This site on the ferric uptake regulation protein from Paraburkholderia posed a mixed chemical problem. A binder had to meet a strand bearing aromatic and charged side chains, along with neighbouring loops in which acids and bases sat side by side. Covering such a surface strips water from polar groups, which then need new partners.

The binder was a 126-residue nanobody. All structures here were predicted, and the binding outcomes were computed from them, not measured.

Target sequence: MKIHRILEQARLRPTFPRVLVLEFFHEHARDHFSAEQVYKLLNEDMRNMSLATVYRVLGQLVDADLLSGVAFGESRMVYELNDGTRHDHLVCTVCGRIYEFFDAEIEARQQSVANSLDFTVTGRQLVLFGICAGCRKSGAQTRAMTR

Starting nanobody: QVQLVESGGGLVQAGGSLRLSCAASGLTSSIQTMAWFRRAPGKEREFVAAIRWSRGTTYYADSVKGRFTISRDHAKNTVSLQMNSLRPEDTAVYYCAAARVLVDDSGDLEDIYNYWGQGTRVTVSA

Structure prediction before any mutation:
Amino acid sequence: MKIHRILEQARLRPTFPRVLVLEFFHEHARDHFSAEQVYKLLNEDMRNMSLATVYRVLGQLVDADLLSGVAFGESRMVYELNDGTRHDHLVCTVCGRIYEFFDAEIEARQQSVANSLDFTVTGRQLVLFGICAGCRKSGAQTRAMTR
Amino acid sequence: QVQLVESGGGLVQAGGSLRLSCAASGLTSSIQTMAWFRRAPGKEREFVAAIRWSRGTTYYADSVKGRFTISRDHAKNTVSLQMNSLRPEDTAVYYCAAARVLVDDSGDLEDIYNYWGQGTRVTVSA
Repeated sequence: MKIHRILEQARLRPTFPRVLVLEFFHEHARDHFSAEQVYKLLNEDMRNMSLATVYRVLGQLVDADLLSGVAFGESRMVYELNDGTRHDHLVCTVCGRIYEFFDAEIEARQQSVANSLDFTVTGRQLVLFGICAGCRKSGAQTRAMTR
Repeated sequence: QVQLVESGGGLVQAGGSLRLSCAASGLTSSIQTMAWFRRAPGKEREFVAAIRWSRGTTYYADSVKGRFTISRDHAKNTVSLQMNSLRPEDTAVYYCAAARVLVDDSGDLEDIYNYWGQGTRVTVSA
């Protein structure tokens, strides 16, 4: 019922694929999944949804601002709930672990730069790539990633 | 700067219940995760429960699943731990902790917690 109401408020019919995918994001402990991960985990539950359908539904949910698509470098696209809160990301380039943070002072400084140019900001993304403490302690190294 | 103040500790008989509360103040807008840890006498501090501040997703240590419930109140900037079916082994000093980050797949990584309370003592008598 909650998922149906969310879809209807976003002007989407609560079709079974849309309900299933949106419910998936609300019920899992972690927030970030690739389309392939959503497909794999839903099919482990015998839901019989094609990868093409998963991609289509993810796109519809992003277009409706219910999910956000986030690119972590050149080849990694993940999806997360768009719950109206702002946050930025750190990604460990060795283990792939994703951290979320928000710092109002960082955002304010970015806005100050834009203001100094009389620039109207309509969107922003901040992703930091690096090596987490766990991976540094293990002695792992990785190449710097391009975005 | 975030300050955390725990309350609600005390003495309780086995099988009883307690509710701990933790109030956050200061620059709380950066908090992404809040958690409870505990230290029993002679032991190292261990994870108990965590909650993601925005979504309310919860994490529990296996030893407390089904008995303890973590919750948050955005308006009061508080996190609470309802502890039911208490056992003597739950005796510890309980610490509230807060992190400026959320780890996508875990709430139990002690190293991410930037802010810690002074602790509240819980004693469970046999």

Numbering runs sequentially along each chain, not by an antibody scheme. Every replacement was in the nanobody, and each mutant was built on the running best, initially the starting design.

## Mutant 1: Arg55 to Thr, Thr57 to Ile

Both replacements were in CDR2, where Arg55 lay against the target's Asp31 and formed a salt bridge with it, and Thr57 rested on the target's Ala29. For Arg55 to Thr with Thr57 to Ile, predicted binding to the target was lower.

The mutant could not be placed reliably, so its contacts were unknown. Losing the charge pair was a plausible cause, but the two replacements could not be judged separately.

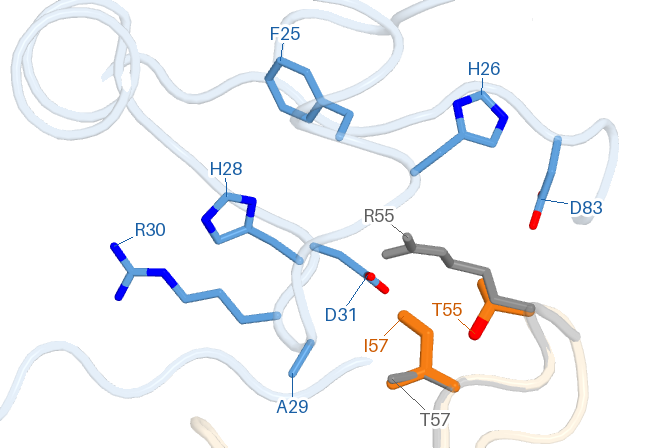
Arg55 to Thr and Thr57 to Ile laid onto the earlier pose near target Ala29, Arg30 and Asp31, with old side chains gray, new ones orange and target residues blue. Here and below, any dashes link polar atoms that lie close in one sampled model; the discussion ignores those that don't recur across predictions.

## Mutant 2: Asp111 to Tyr

Asp111, in CDR3, formed a salt bridge with the target's Lys137. The Asp111 to Tyr change helped binding in the model, and this mutant became the running best.

Tyr111 hydrogen-bonded to the target's Tyr99 and lay against both that ring and the target's Ala133. Elsewhere, the binder's Arg55 lost its close packing with target Asp31 but kept the salt bridge. Exposed ion pairs compete with water, so a ring that covered surface and made a hydrogen bond was probably worth more.

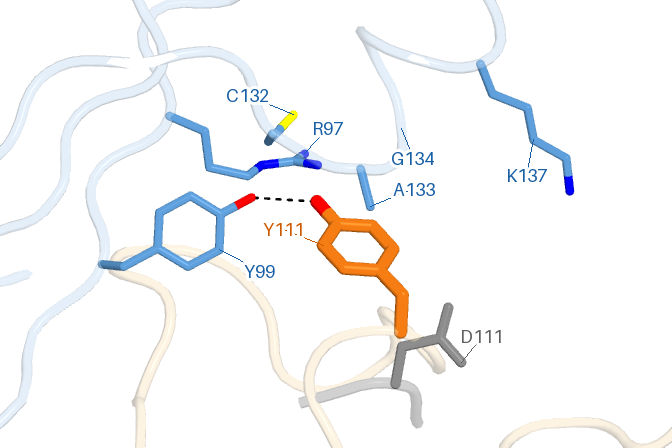
Asp111 to Tyr, with target Tyr99, Ala133 and Lys137.

## Mutant 3: Arg55 to Ile

In the running best, Arg55 of CDR2 paired with two target acids, Asp31 and Glu100. Versus that design, Arg55 to Ile was predicted to bind far worse.

No trustworthy binding geometry emerged. This time the replacement stood alone, and it suggested that a hydrocarbon could not stand in for a long cation beside two carboxylates.

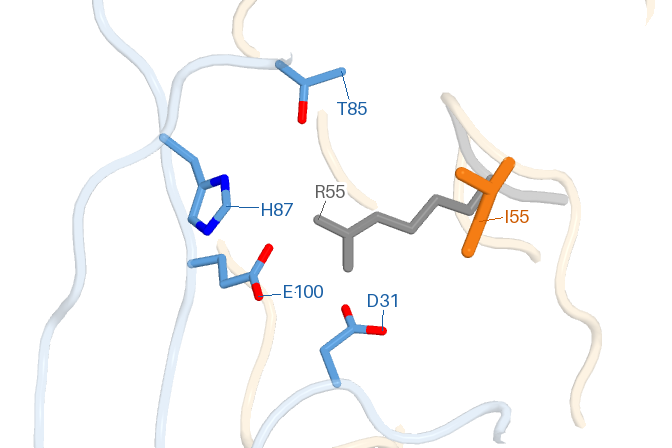
Arg55 to Ile laid onto the earlier pose, with target Asp31 and Glu100.

## Mutant 4: Asp104 to Ser

Asp104 of CDR3 nestled among the target's Arg30, His32 and Ile98. It made a salt bridge to Arg30 and hydrogen bonds to the His32 side chain and the backbone of target Asp31 and His32, while its own backbone paired with Ile98. It also sat close to like charges on target Asp31 and Glu100. The expected effect of Asp104 to Ser was weaker binding.

Ser104 kept only the backbone bond to Ile98, and the binder's Arg55 picked up a contact with target Asp83. Any relief from charge repulsion apparently failed to repay the lost polar network.

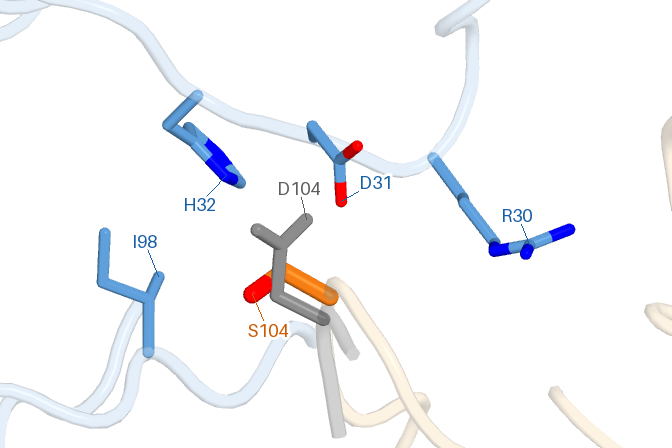
Asp104 to Ser, with target Arg30, Asp31, His32 and Ile98.

## Mutant 5: Leu102 to Tyr

Leu102, in CDR3, leaned on the target's Glu100, and the two shared a backbone hydrogen bond. Here's what Leu102 to Tyr did to this binder: it raised predicted affinity, and it was carried forward.

Tyr102 made the same contacts, while the binder's Arg52 gained a salt bridge to target Glu100. The benefit may therefore have been indirect, since the contacts at 102 itself did not explain it.

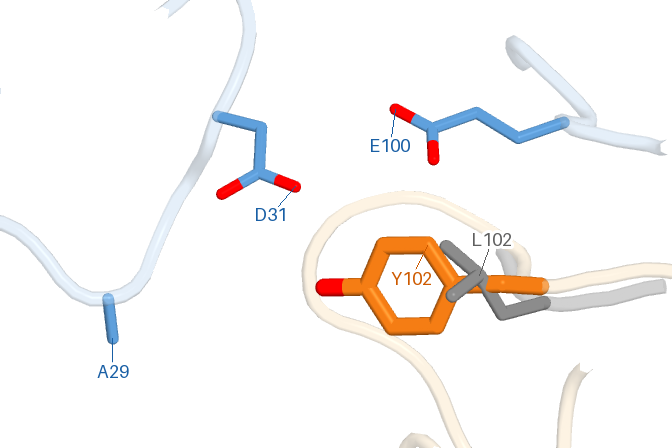
Leu102 to Tyr, with target Ala29, Asp31 and Glu100.

## Mutant 6: Ser30 to Asn

Ser30, in CDR1, only grazed the target's Phe102. For Ser30 to Asn, computed binding to the target was about steady, so serine stayed.

Asn30 brushed the target's Phe102, Asp103 and Ala104 without engaging any firmly. One small polar residue at the rim probably served as well as the other.

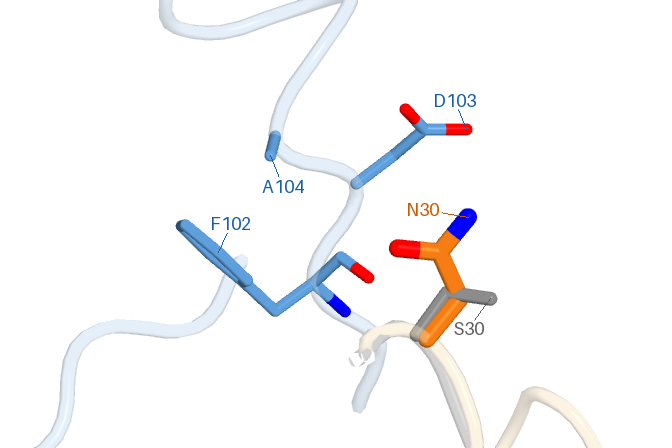
Ser30 to Asn, with target Phe102, Asp103 and Ala104.

## Mutant 7: Arg100 to Phe, Val101 to Leu

In CDR3, Arg100 formed a salt bridge with the target's Asp103, and Val101 sat against the target's Tyr99. Changing Arg100 to Phe and Val101 to Leu hurt modelled binding badly.

Phe100 made only glancing contact with target Glu100 and Phe101. Leu101 still reached target Tyr99, but the binder's Tyr111 no longer packed there. The missing salt bridge, crowding around that ring, or both could have been responsible.

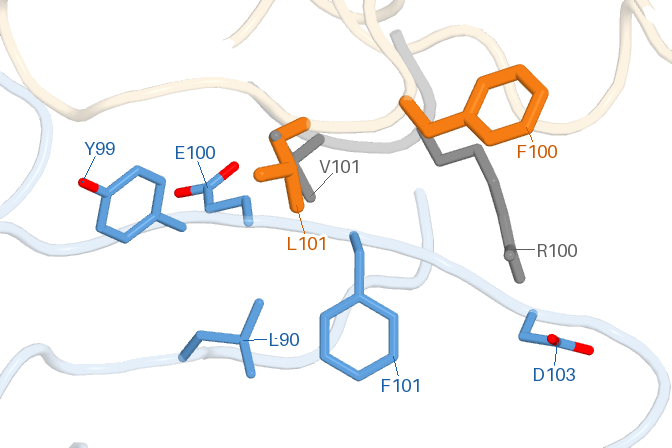
Arg100 to Phe and Val101 to Leu, with target Tyr99, Phe101 and Asp103.

## Mutant 8: Tyr102 to Thr

Tyr102 of CDR3 held the target's Glu100 through packing and a backbone hydrogen bond. Versus the running best, Tyr102 to Thr bound far worse in the prediction.

The modelled complex was too uncertain to read contacts from. Threonine branches right beside the backbone and might have fitted this spot poorly, but that remained a guess.

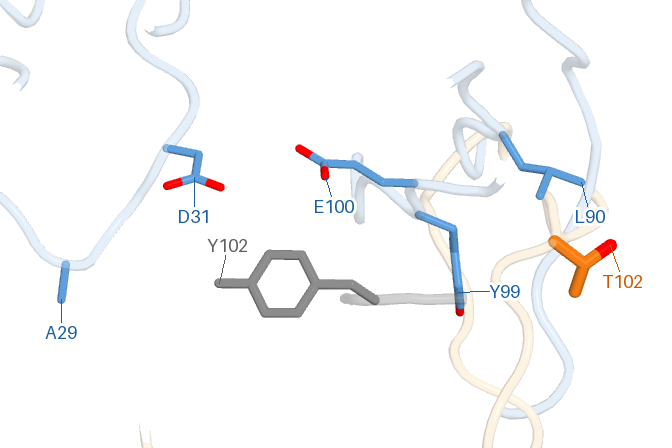
Tyr102 to Thr laid onto the earlier pose, with target Asp31, Tyr99 and Glu100.

## Mutant 9: Val101 to Tyr

Val101 gave CDR3 a nonpolar contact with the target's Tyr99. The predicted effect of Val101 to Tyr was that binding got weaker.

Tyr101 lay against the target's Phe101 instead, and the binder's Tyr102 gained contact with target Asp31. The ring was probably too large for valine's place, and its new partner did not seem to compensate.

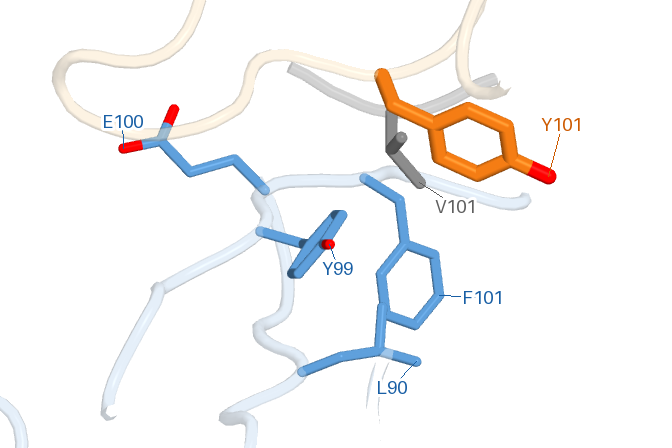
Val101 to Tyr, with target Leu90, Tyr99 and Phe101.

## Mutant 10: Val101 to Phe, Ile112 to Ala

Both CDR3 residues lay by the target's Tyr99, Val101 in firm contact and Ile112 only just within reach. Here's what Val101 to Phe with Ile112 to Ala did: it lowered computed affinity sharply.

Phe101 touched the target's Leu90, Tyr99 and Phe101, while Ala112 had no consistent contact. Those contacts did not explain the drop. The ring may have strained the loop, or Ile112 may have been supporting its shape.

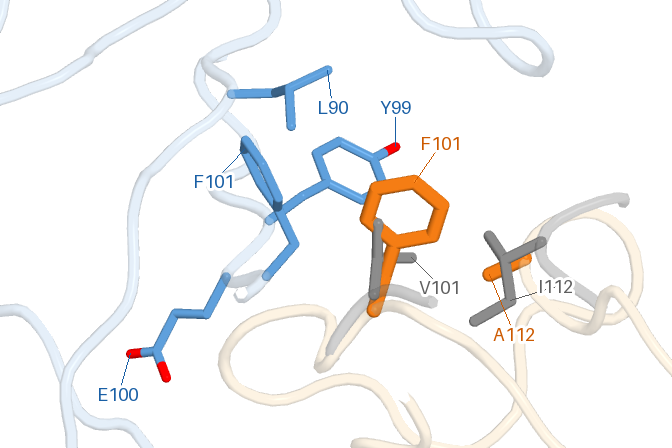
Val101 to Phe and Ile112 to Ala, with target Leu90, Tyr99 and Phe101.

## Mutant 11: Arg52 to Lys, Tyr102 to Ser

Arg52 of CDR2 formed salt bridges with the target's Asp31 and Glu100, and Tyr102 of CDR3 lay on that glutamate and bonded to its backbone. For Arg52 to Lys with Tyr102 to Ser, predicted binding to the target was higher, and both joined the running best.

Lys52 paired with Asp31 alone, and Ser102 kept just the backbone bond. Around them, the binder's Ser54 gained a hydrogen bond to target Asp83, its Tyr59 gained one to the backbone of target Ala29, and its Arg55 settled back against Asp31. The binder's Tyr111 stopped packing against target Tyr99. The slimmer pair perhaps let CDR2 seat better, though neither replacement could be credited alone.

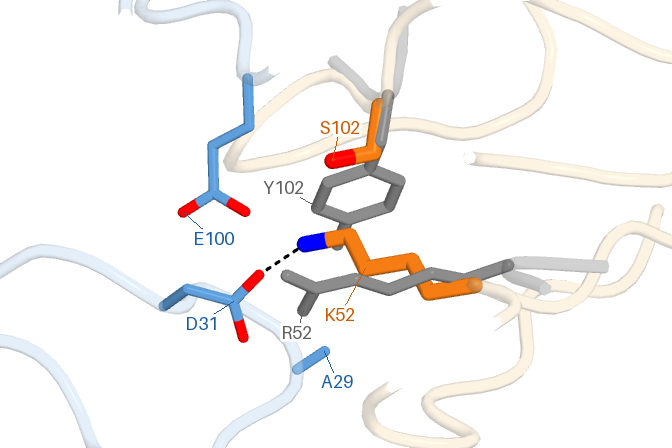
Arg52 to Lys and Tyr102 to Ser, with target Ala29, Asp31 and Glu100.

## Mutant 12: Val101 to His

In the new running best, Val101 of CDR3 still rested on the target's Tyr99. The Val101 to His change was computed to hurt binding severely.

His101 merely skimmed target Glu100 and Phe101, although the binder's Ser102 added a hydrogen bond to Glu100. A larger, more polar ring probably could not reproduce valine's snug hydrophobic fit.

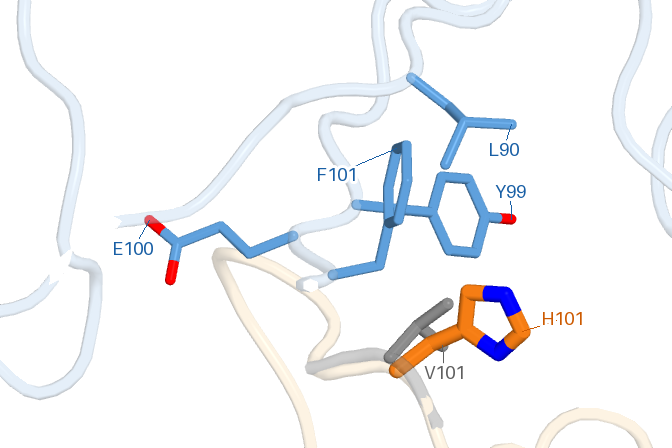
Val101 to His, with target Tyr99, Glu100 and Phe101.

## Mutant 13: Asp104 to Trp

Asp104 still tied CDR3 to the target loop from Arg30 to His32 and to the target strand at Ile98. Versus the running best, Asp104 to Trp was expected to bind far worse.

Trp104 lay against His32 and Ile98 and kept the backbone bond, but the carboxylate's salt bridge and hydrogen bonds were gone. The binder's Lys52 and Arg55 also lost their hold on target Asp31, suggesting that the bulk disturbed CDR2 as well.

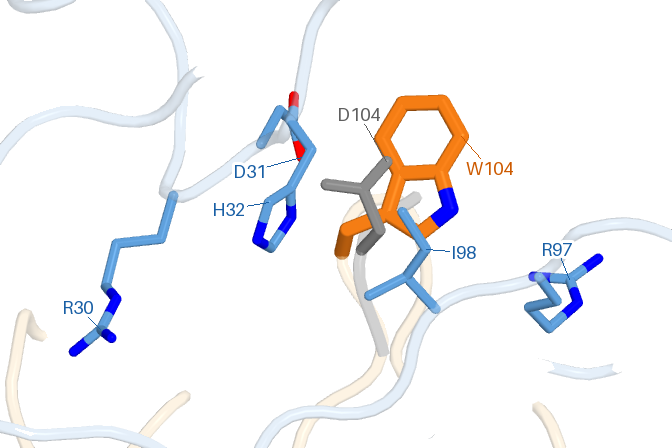
Asp104 to Trp, with target Arg30, Asp31, His32 and Ile98.

## Mutant 14: Arg55 to Gly, Asp104 to Arg

Arg55 of CDR2 was paired with the target's Asp31, while Asp104 of CDR3 engaged target Arg30, Asp31, His32 and Ile98. The modelled effect of Arg55 to Gly with Asp104 to Arg was much weaker binding.

Gly55 scarcely reached target Arg30. Arg104 touched Arg30 and His32 and found salt bridges to target Glu80 and Glu100, but lost the backbone bond to Ile98. The binder's Lys52, Ser54 and Thr57 all lost contacts, while its Tyr111 and Ile112 gained packing with target Tyr99. The new interactions apparently did not make up for a loosened CDR2 and strand pairing, and either replacement could have contributed.

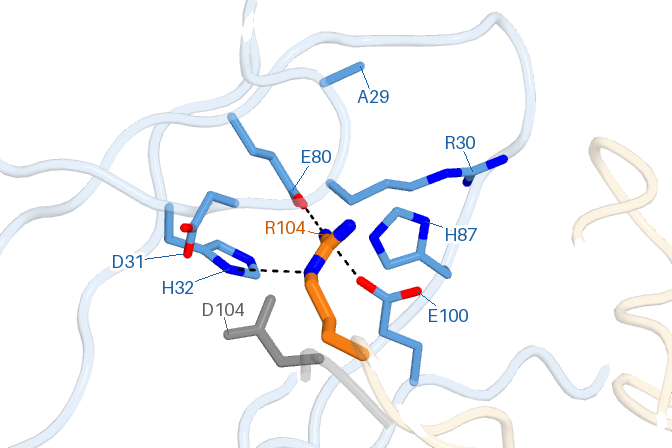
Arg55 to Gly and Asp104 to Arg mutant, showing the latter replacement with target Arg30, His32, Glu80 and Glu100.

## Mutant 15: Asp104 to Glu

The carboxylate of Asp104 in CDR3 paired with the target's Arg30 and hydrogen-bonded to the target loop at Asp31 and His32. Here's what Asp104 to Glu did to this binder: it lowered predicted affinity.

Glu104 kept the salt bridge, lay against target Arg30 and Ile98, and made backbone-to-backbone bonds with Asp31 and Ile98. The His32 contacts disappeared. With charge unchanged, the extra methylene probably carried the carboxylate past its hydrogen-bonding partners.

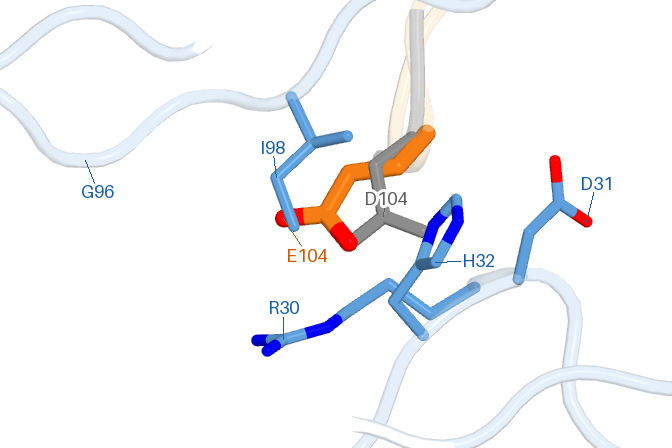
Asp104 to Glu, with target Arg30, Asp31, His32 and Ile98.

## Mutant 16: Val101 to Tyr

Val101, lying against the target's Tyr99, was again replaced by tyrosine, now in a binder carrying Lys52 and Ser102. The Val101 to Tyr change hurt computed binding.

As before, Tyr101 met the target's Phe101 in place of Tyr99. The same result in two backgrounds pointed to a local problem of fit.

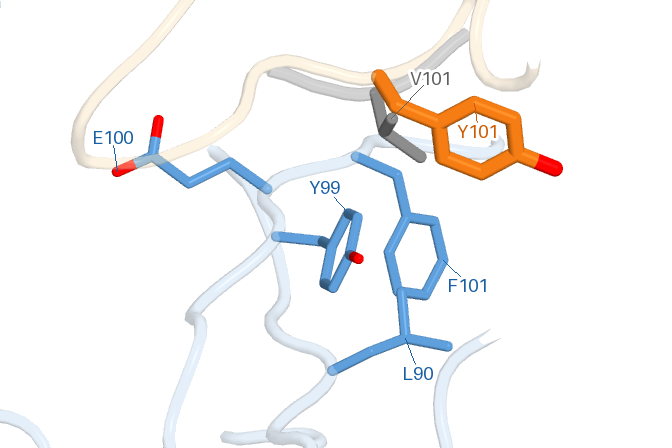
Val101 to Tyr, with target Leu90, Tyr99, Glu100 and Phe101.

## The overall best

Mutant 11 ranked highest, differing from the start by Arg52 to Lys, Leu102 to Ser and Asp111 to Tyr. It was predicted to bind far better than the starting design, with moderate confidence in the modelled interface.

Final nanobody: QVQLVESGGGLVQAGGSLRLSCAASGLTSSIQTMAWFRRAPGKEREFVAAIKWSRGTTYYADSVKGRFTISRDHAKNTVSLQMNSLRPEDTAVYYCAAARVSVDDSGDLEYIYNYWGQGTRVTVSA

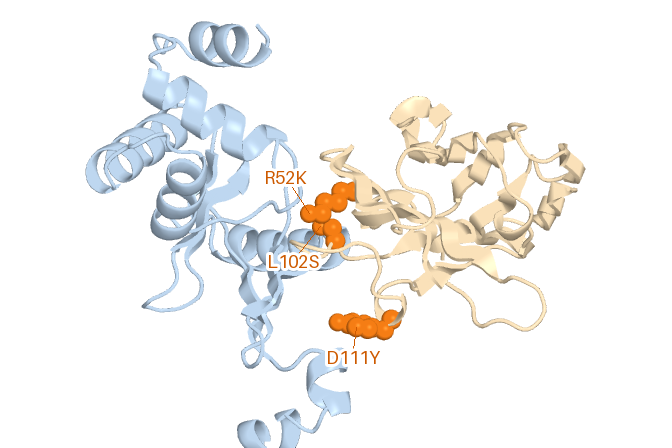
The whole final complex, with the target pale blue, the binder pale orange and side chains that differ from the start as orange spheres.

## What the predictions favored

The predictions favored a CDR3 paired with the target strand through backbone hydrogen bonds at binder positions 102 and 104. Aspartate suited 104, apparently for both its charge and its reach to the target's Arg30 to His32 loop. Compact valine suited 101, against target Tyr99, and tyrosine outranked aspartate at 111, beside target Tyr99 and Ala133. Position 102 followed no simple size rule: tyrosine beat leucine, threonine fared badly, and serine did well in its only test, alongside Lys52.

In CDR2, the favored designs presented cations at 52 and 55 to the target's Asp31. They also kept the binder's Arg100 opposite target Asp103, although that residue was never replaced alone. The binder's Val103, Asp105 and Leu109 met target Arg97 but went untested.

The predictions argued against removing the charge at 55, enlarging 101, or exchanging the aspartate at 104, even for glutamate. Fresh contacts at those positions did not rescue any mutant that disturbed the fit around the target's charged loop and strand.